Biochemist: What are we starting from?

Structural biologist: A 65-residue minibinder against profilin from Pneumocystis jirovecii. All structures and binding outcomes here are computed from modeled complexes, not measured.

Biochemist: The target reads: MSWGDYINKSLLETGKITNAAIASREGTSVWASNDGFSLGLDELKILASGFDDPTQILGSGFYLSGKKYVAIRVEGRSIYGKQGSESVYCVQTGKTIIIACFHKTTQTGEAVKIVETLSDYLISVGF

And the starting binder: DEELLREFERFLRENEEYFSKAPTRRFFRSLLRAFKKASPERQEEMMATMKERLEALKEDEREQQ

Co-folded model of the target and the binder:
Amino acid sequence: MSWGDYINKSLLETGKITNAAIASREGTSVWASNDGFSLGLDELKILASGFDDPTQILGSGFYLSGKKYVAIRVEGRSIYGKQGSESVYCVQTGKTIIIACFHKTTQTGEAVKIVETLSDYLISVGF
Amino acid sequence: DEELLREFERFLRENEEYFSKAPTRRFFRSLLRAFKKASPERQEEMMATMKERLEALKEDEREQQ
């Protein structure tokens, strides 16, 4: 499976995720994303650093594809953020960050389960 | 500015009921330290962001109920 296949089949095709990306854990490259969800490397670096020390994202927020999110929860391997009626759930694996946006009409727990399922799979195959 | 720093600290403490549910309580000291080191323009941005975050926490709590 390509990285694009993970974005499409595991995230977007569920009908619950509006934008998605997979990036390197260090925040240095975007491995896949859907069209119209364009992540800058400066945005990724700030997000990736938030898993280690969330001070900046708590105090200043973080940006994804030019949109500002405020961090609601930062717990271990995950960062959950909001921008208006949109939410984003980000999870780190050993080698990746999975990023998934969803509208408030999607139950947060459902979106989290979708992302965590892919995260667990990637971890199991060495990412 | 000490006055803006006091306002920021007061804002965090007055709304602790929302901020304590997230990791913000664990990072209060680092947030205050970062605020103190920031330029006045950055301090205003951090105040605005934290007000935004408060509204988002309130909305998130309603959605979780």

How does it sit?

Structural biologist: On its second and third helices. From helix 2, P23, F27, S30 and L31 cover profilin's V74, P54, T55 and L58. Helix 3 runs from the target's G59 and S60 across strand residues V70 and I72, forming salt bridges with profilin's K68, R73 and K82.

Biochemist: Call the best binder so far the parent. Its loop residue A22 has no steady target contact. Would the mutation A22->I make a stronger or weaker binder?

Structural biologist: Much weaker, by prediction. Isoleucine only grazes target I72, R73 and E75, and the binder's D60 loses its hydrogen bond to target Y80. The loop may accommodate a branched side chain poorly.

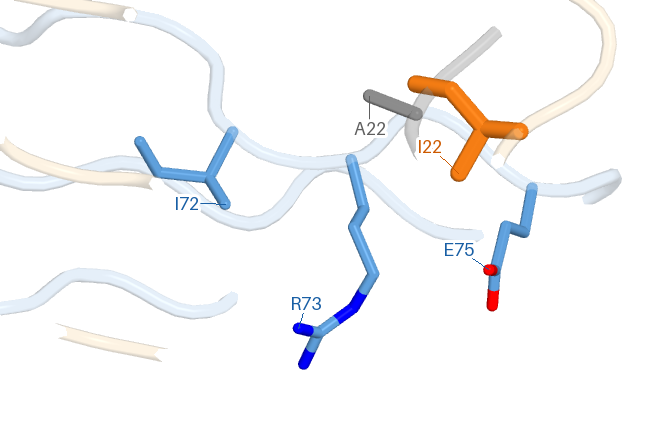
A22->I near target I72, R73 and E75, with the old side chain gray, the new one orange and target residues blue. The close-ups each come from a single predicted structure, whose polar contacts are dashed; the description keeps to bonds found in a majority of the models.

Biochemist: R42, in helix 3, hydrogen-bonds to target S60. Does R42->K help, hurt or do neither?

Structural biologist: It is predicted to help, and this variant becomes the parent. Lysine keeps both the bond and the charge, so the contacts leave the gain unexplained.

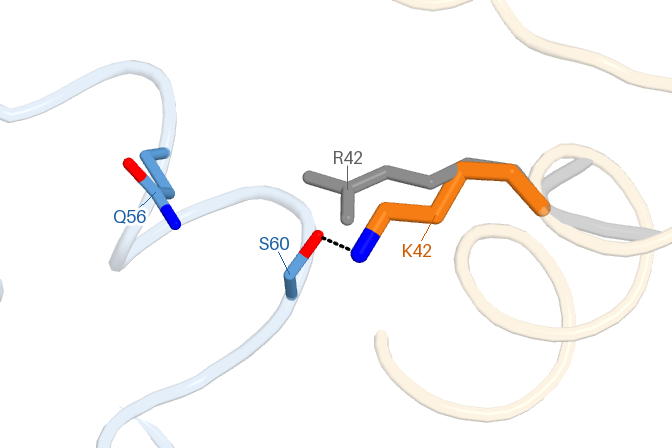
R42->K beside target Q56 and S60.

Biochemist: Back at A22, which has no steady partner, which way does A22->T push binding?

Structural biologist: Downward, in the model. Threonine finds no partner either, although the binder's R53 gains a hydrogen bond to target I72's backbone. Like isoleucine, it branches close to the main chain, which could strain the loop.

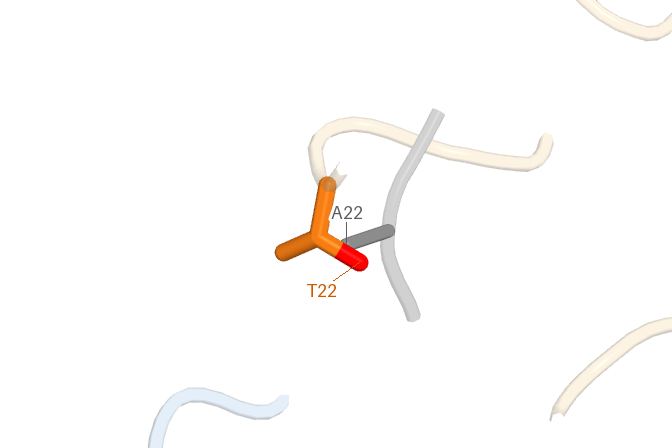
A22->T, with no target residue close enough to draw.

Biochemist: E52 and E63 pair with target K68 and K82. E52 and R53 touch target V70, and R53 bonds to target A71's backbone. Would ordering E52->I/R53->E/E63->D get me a better binder?

Structural biologist: No, a far worse one is predicted, and its pose is too uncertain to read contacts from. Disrupted charge pairing is plausible, but no single mutation can be blamed.

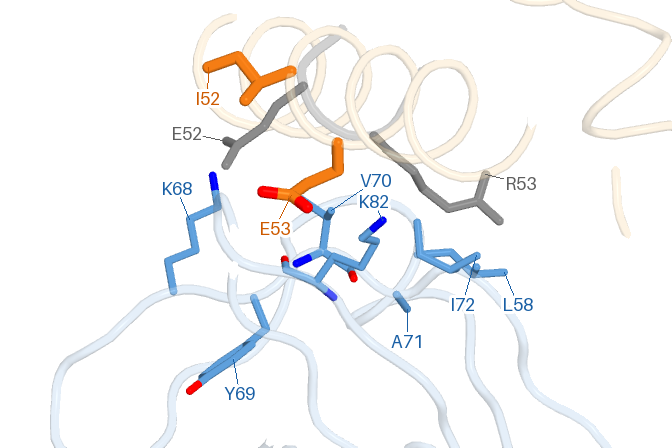
R53->E and E52->I laid onto the parent's pose, near target K68, V70, A71 and I72.

Biochemist: F27 rests against target P54 and L58. Is F27->I stronger or weaker?

Structural biologist: Weaker, as modeled. Isoleucine keeps P54 but loses L58, and the binder's P23 comes off target V74. Spanning this hydrophobic patch probably takes a ring's reach.

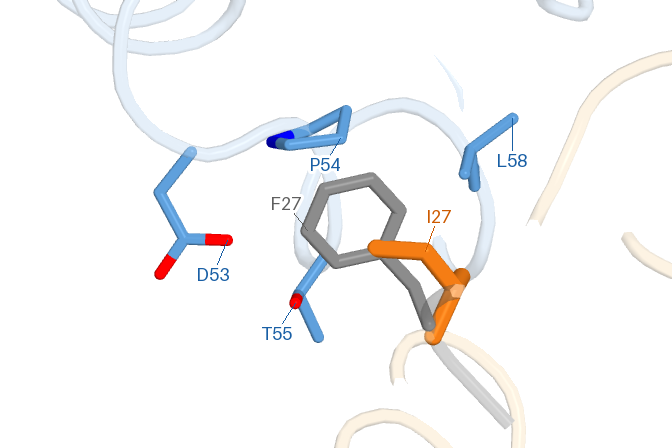
F27->I beside target P54 and L58.

Biochemist: R53 contacts target V70 and A71, D60 touches target I72 and pairs with target R73, and Q64 has no steady partner. How do you rate R53->L/D60->F/Q64->N?

Structural biologist: It helps in the prediction and is carried forward. L53 lies on target V70 and I72, F60 covers target I72, Y80 and K82, and N64 hydrogen-bonds to target T108. The binder's K21, R26 and S30 also gain hydrogen bonds to target R73, V74 and T55, respectively. Burying the nonpolar strand surface likely outweighs the lost salt bridge, though the three mutations share the credit.

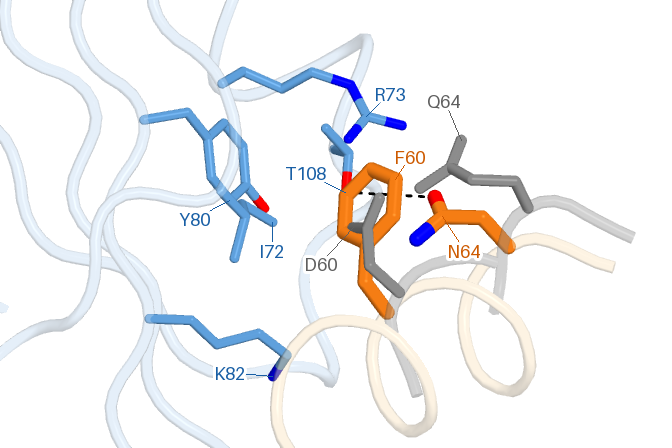
D60->F and Q64->N among target I72, R73, Y80, K82 and T108.

Biochemist: M50, in helix 3, now leans on target G59. Where does M50->N move binding?

Structural biologist: Upward, by prediction, giving a new parent. Asparagine hydrogen-bonds to target L58's backbone, and the binder's T49 regains packing against target K68. A short amide seems to suit this exposed main chain, which methionine could only cover.

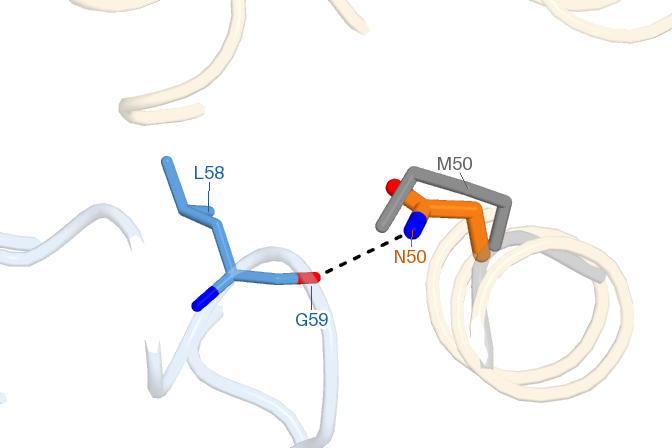
M50->N beside target L58 and G59.

Biochemist: E59, further along that helix, lies against target K82. Would E59->S buy me a better binder?

Structural biologist: No, a predicted equivalent, so the parent stays. Serine hardly reaches K82, suggesting that this contact contributes little.

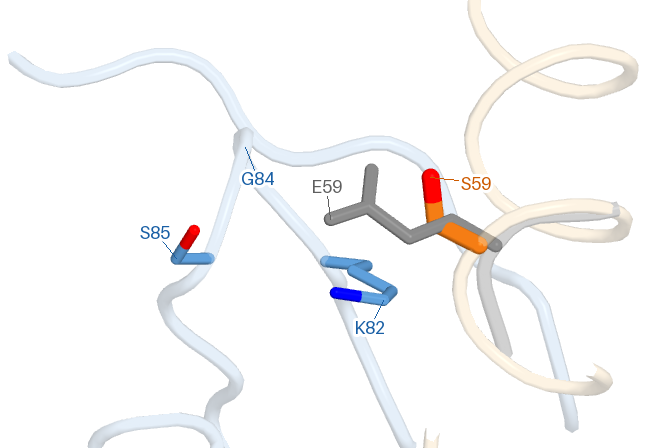
E59->S near target K82, G84 and S85.

Biochemist: P23, in helix 2, now nestles among target L58, I72, R73 and V74. Would you call P23->L stronger or weaker?

Structural biologist: Weaker, the model says. Leucine keeps only L58. The binder's R26 and S30 lose their hydrogen bonds, and its L31 leaves target L58. Proline's compact ring probably seats the whole helix.

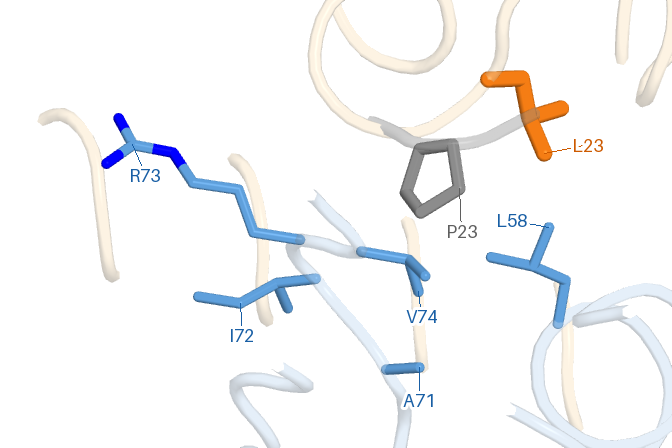
P23->L among target L58, I72, R73 and V74.

Biochemist: A56, in helix 3, touches target K82. Is A56->S helpful, harmful or neutral?

Structural biologist: Harmful, as computed. Serine still touches K82, so the contacts don't explain it. An unpaired hydroxyl or serine's lower helix propensity might.

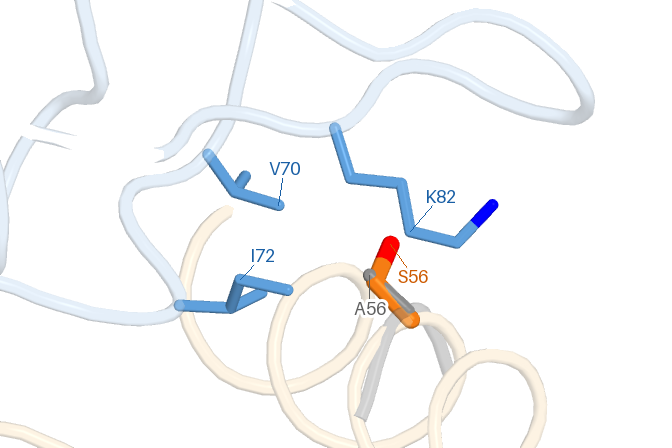
A56->S near target V70, I72 and K82.

Biochemist: Returning to F27, against target P54 and L58, which way does F27->Y push binding?

Structural biologist: Nowhere; predicted binding stays about level, and we keep phenylalanine. Tyrosine holds both contacts, though the binder's R26 loses its bond to target V74. Given the isoleucine result, the aromatic ring appears to be what counts.

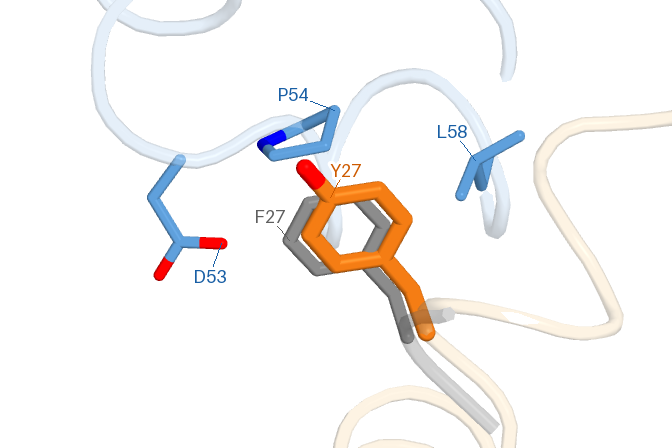
F27->Y beside target D53, P54 and L58.

Biochemist: L57, in helix 3, sits on target I72. Would ordering L57->Y improve on the parent?

Structural biologist: No, it is predicted to be far worse. Tyrosine still touches I72 and even bonds to its backbone, but the binder's N50 loses its bond to target L58. The larger ring may displace helix 3.

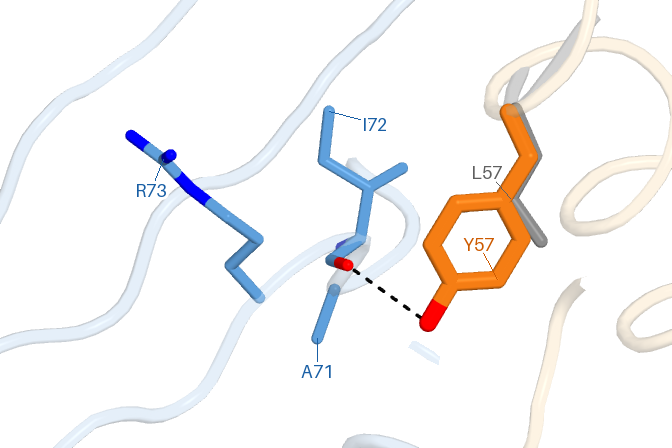
L57->Y beside target A71, I72 and R73.

Biochemist: L53 bridges target V70 and I72. Is L53->F stronger or weaker?

Structural biologist: Much weaker, in the model. Phenylalanine trades V70 for target A71, while the binder's P23 loses target L58, I72 and R73. The ring probably crowds the site and lifts helix 2.

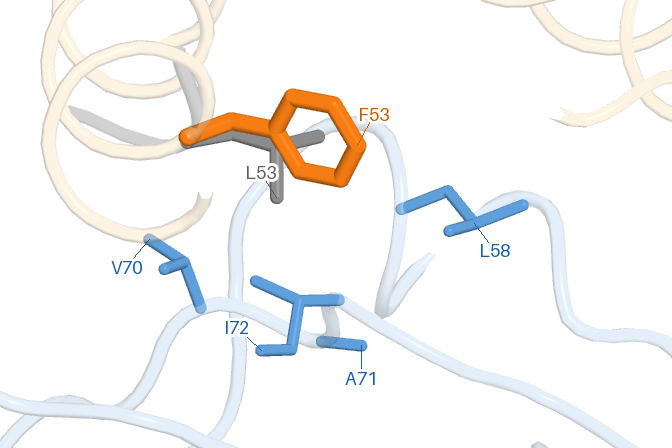
L53->F among target L58, V70, A71 and I72.

Biochemist: T24 brushes target L58, R26 bonds to target V74's backbone, and K42 bonds to target S60. What is your rating of T24->I/R26->F/K42->N?

Structural biologist: It is predicted to hurt badly. I24 still only brushes L58, and F26 and N42 have no steady partners. The binder's S30 loses its bond to target T55, and its N50 switches from target L58 to G59. Losing polar anchors is a likely cause, but the mutations' effects can't be separated.

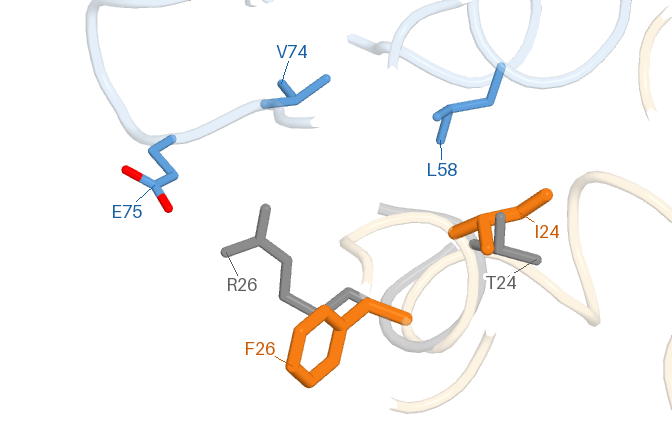
T24->I and R26->F near target L58, V74 and E75.

Biochemist: S30 touches and hydrogen-bonds to target T55. In which direction does S30->R take binding?

Structural biologist: Neither, by prediction, so serine stays. Arginine still touches T55 but exchanges the hydrogen bond for a salt bridge with target D53, apparently an even trade.

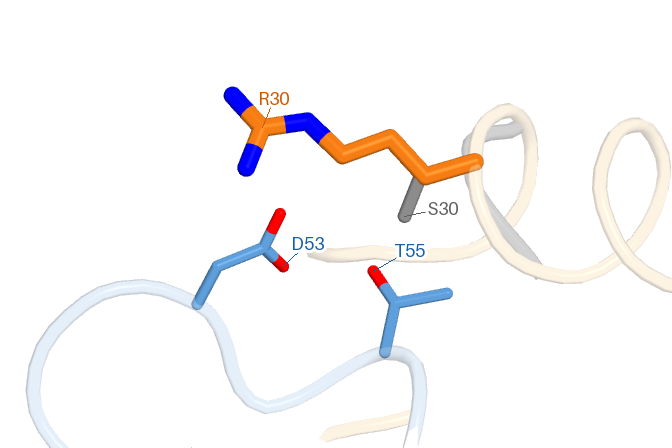
S30->R beside target D53 and T55.

Biochemist: Back to L53, on target V70 and I72. Would L53->W give me a better binder?

Structural biologist: No, the model gives a far worse one. Tryptophan keeps both contacts and bonds to target A71's backbone. However, the binder's P23 and L57 both lose target I72, and its N50 loses the bond to target L58. As with phenylalanine, bulk seems to displace the neighbors.

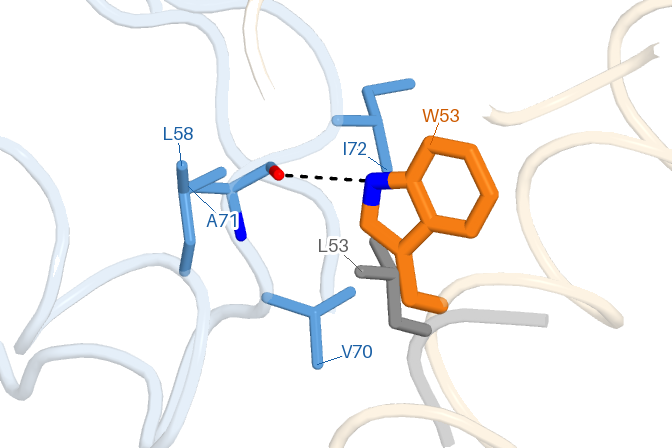
L53->W among target L58, V70, A71 and I72.

Biochemist: And P23, among target L58, I72, R73 and V74: is P23->M stronger or weaker?

Structural biologist: Predicted weaker. Like leucine, methionine keeps only L58, and the binder's R26, S30 and L31 lose the same interactions. Even a flexible hydrophobic chain seems unable to reproduce proline's fit.

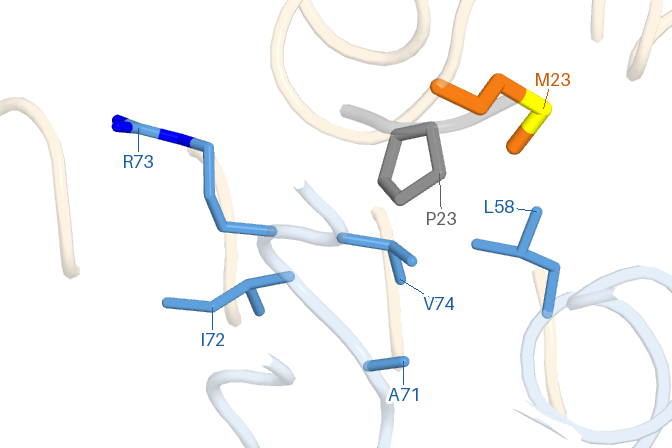
P23->M among target L58, I72, R73 and V74.

Biochemist: T49 lies against target G59, S60 and K68, hydrogen-bonding to the lysine. Does T49->V help, hurt or do neither?

Structural biologist: It hurts, as modeled. Valine keeps G59 and S60 but loses K68 entirely. The two side chains have similar shapes, so threonine's hydroxyl probably makes the difference.

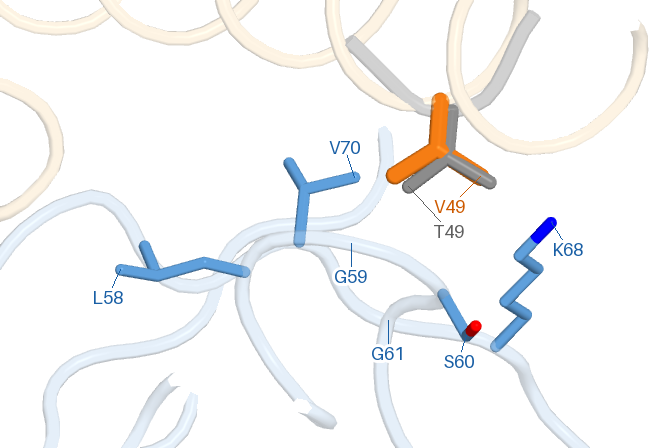
T49->V near target G59, S60 and K68.

Biochemist: Which design comes out best?

Structural biologist: The one carrying R42->K/M50->N/R53->L/D60->F/Q64->N. It is predicted to bind far better than the start, with a confidently modeled interface.

Its sequence is: DEELLREFERFLRENEEYFSKAPTRRFFRSLLRAFKKASPEKQEEMMATNKELLEALKEFERENQ

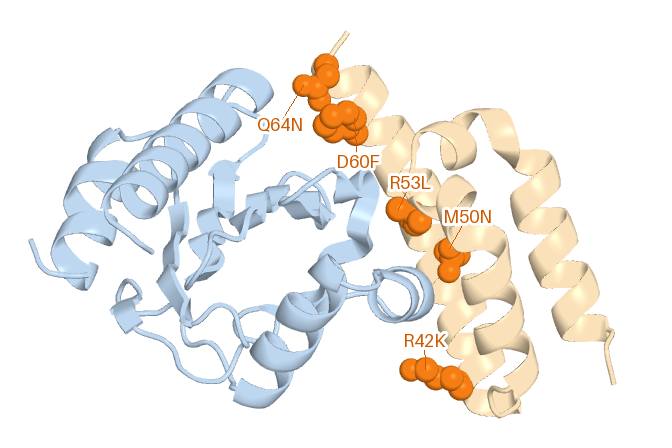
The final complex, with the target pale blue, the binder pale orange and side chains that differ from the start as orange spheres.

Biochemist: So what does this profilin want from a binder?

Structural biologist: The predictions favor a closely fitted hydrophobic center. Binder leucines 53 and 57 and phenylalanine 60 gather around target I72, with proline 23 alongside, while phenylalanine or tyrosine at 27 spans target P54 and L58.

Around that, they favor polar partners: lysine 42 for target S60, asparagine 50 for target L58's backbone, and threonine 49 for target K68. The best design also keeps R26 against target V74's backbone, N64 against target T108, and E52 and E63 paired with target lysines, though none of those was changed alone. Binder positions 30 and 59 tolerate the substitutions tried.

The models argue against aromatic bulk at binder positions 53 and 57, branched residues at 22, longer chains replacing proline 23, isoleucine at 27, valine at 49 and serine at 56. Here, a new hydrogen bond seems worth little if the side chain making it pushes its neighbors off the target.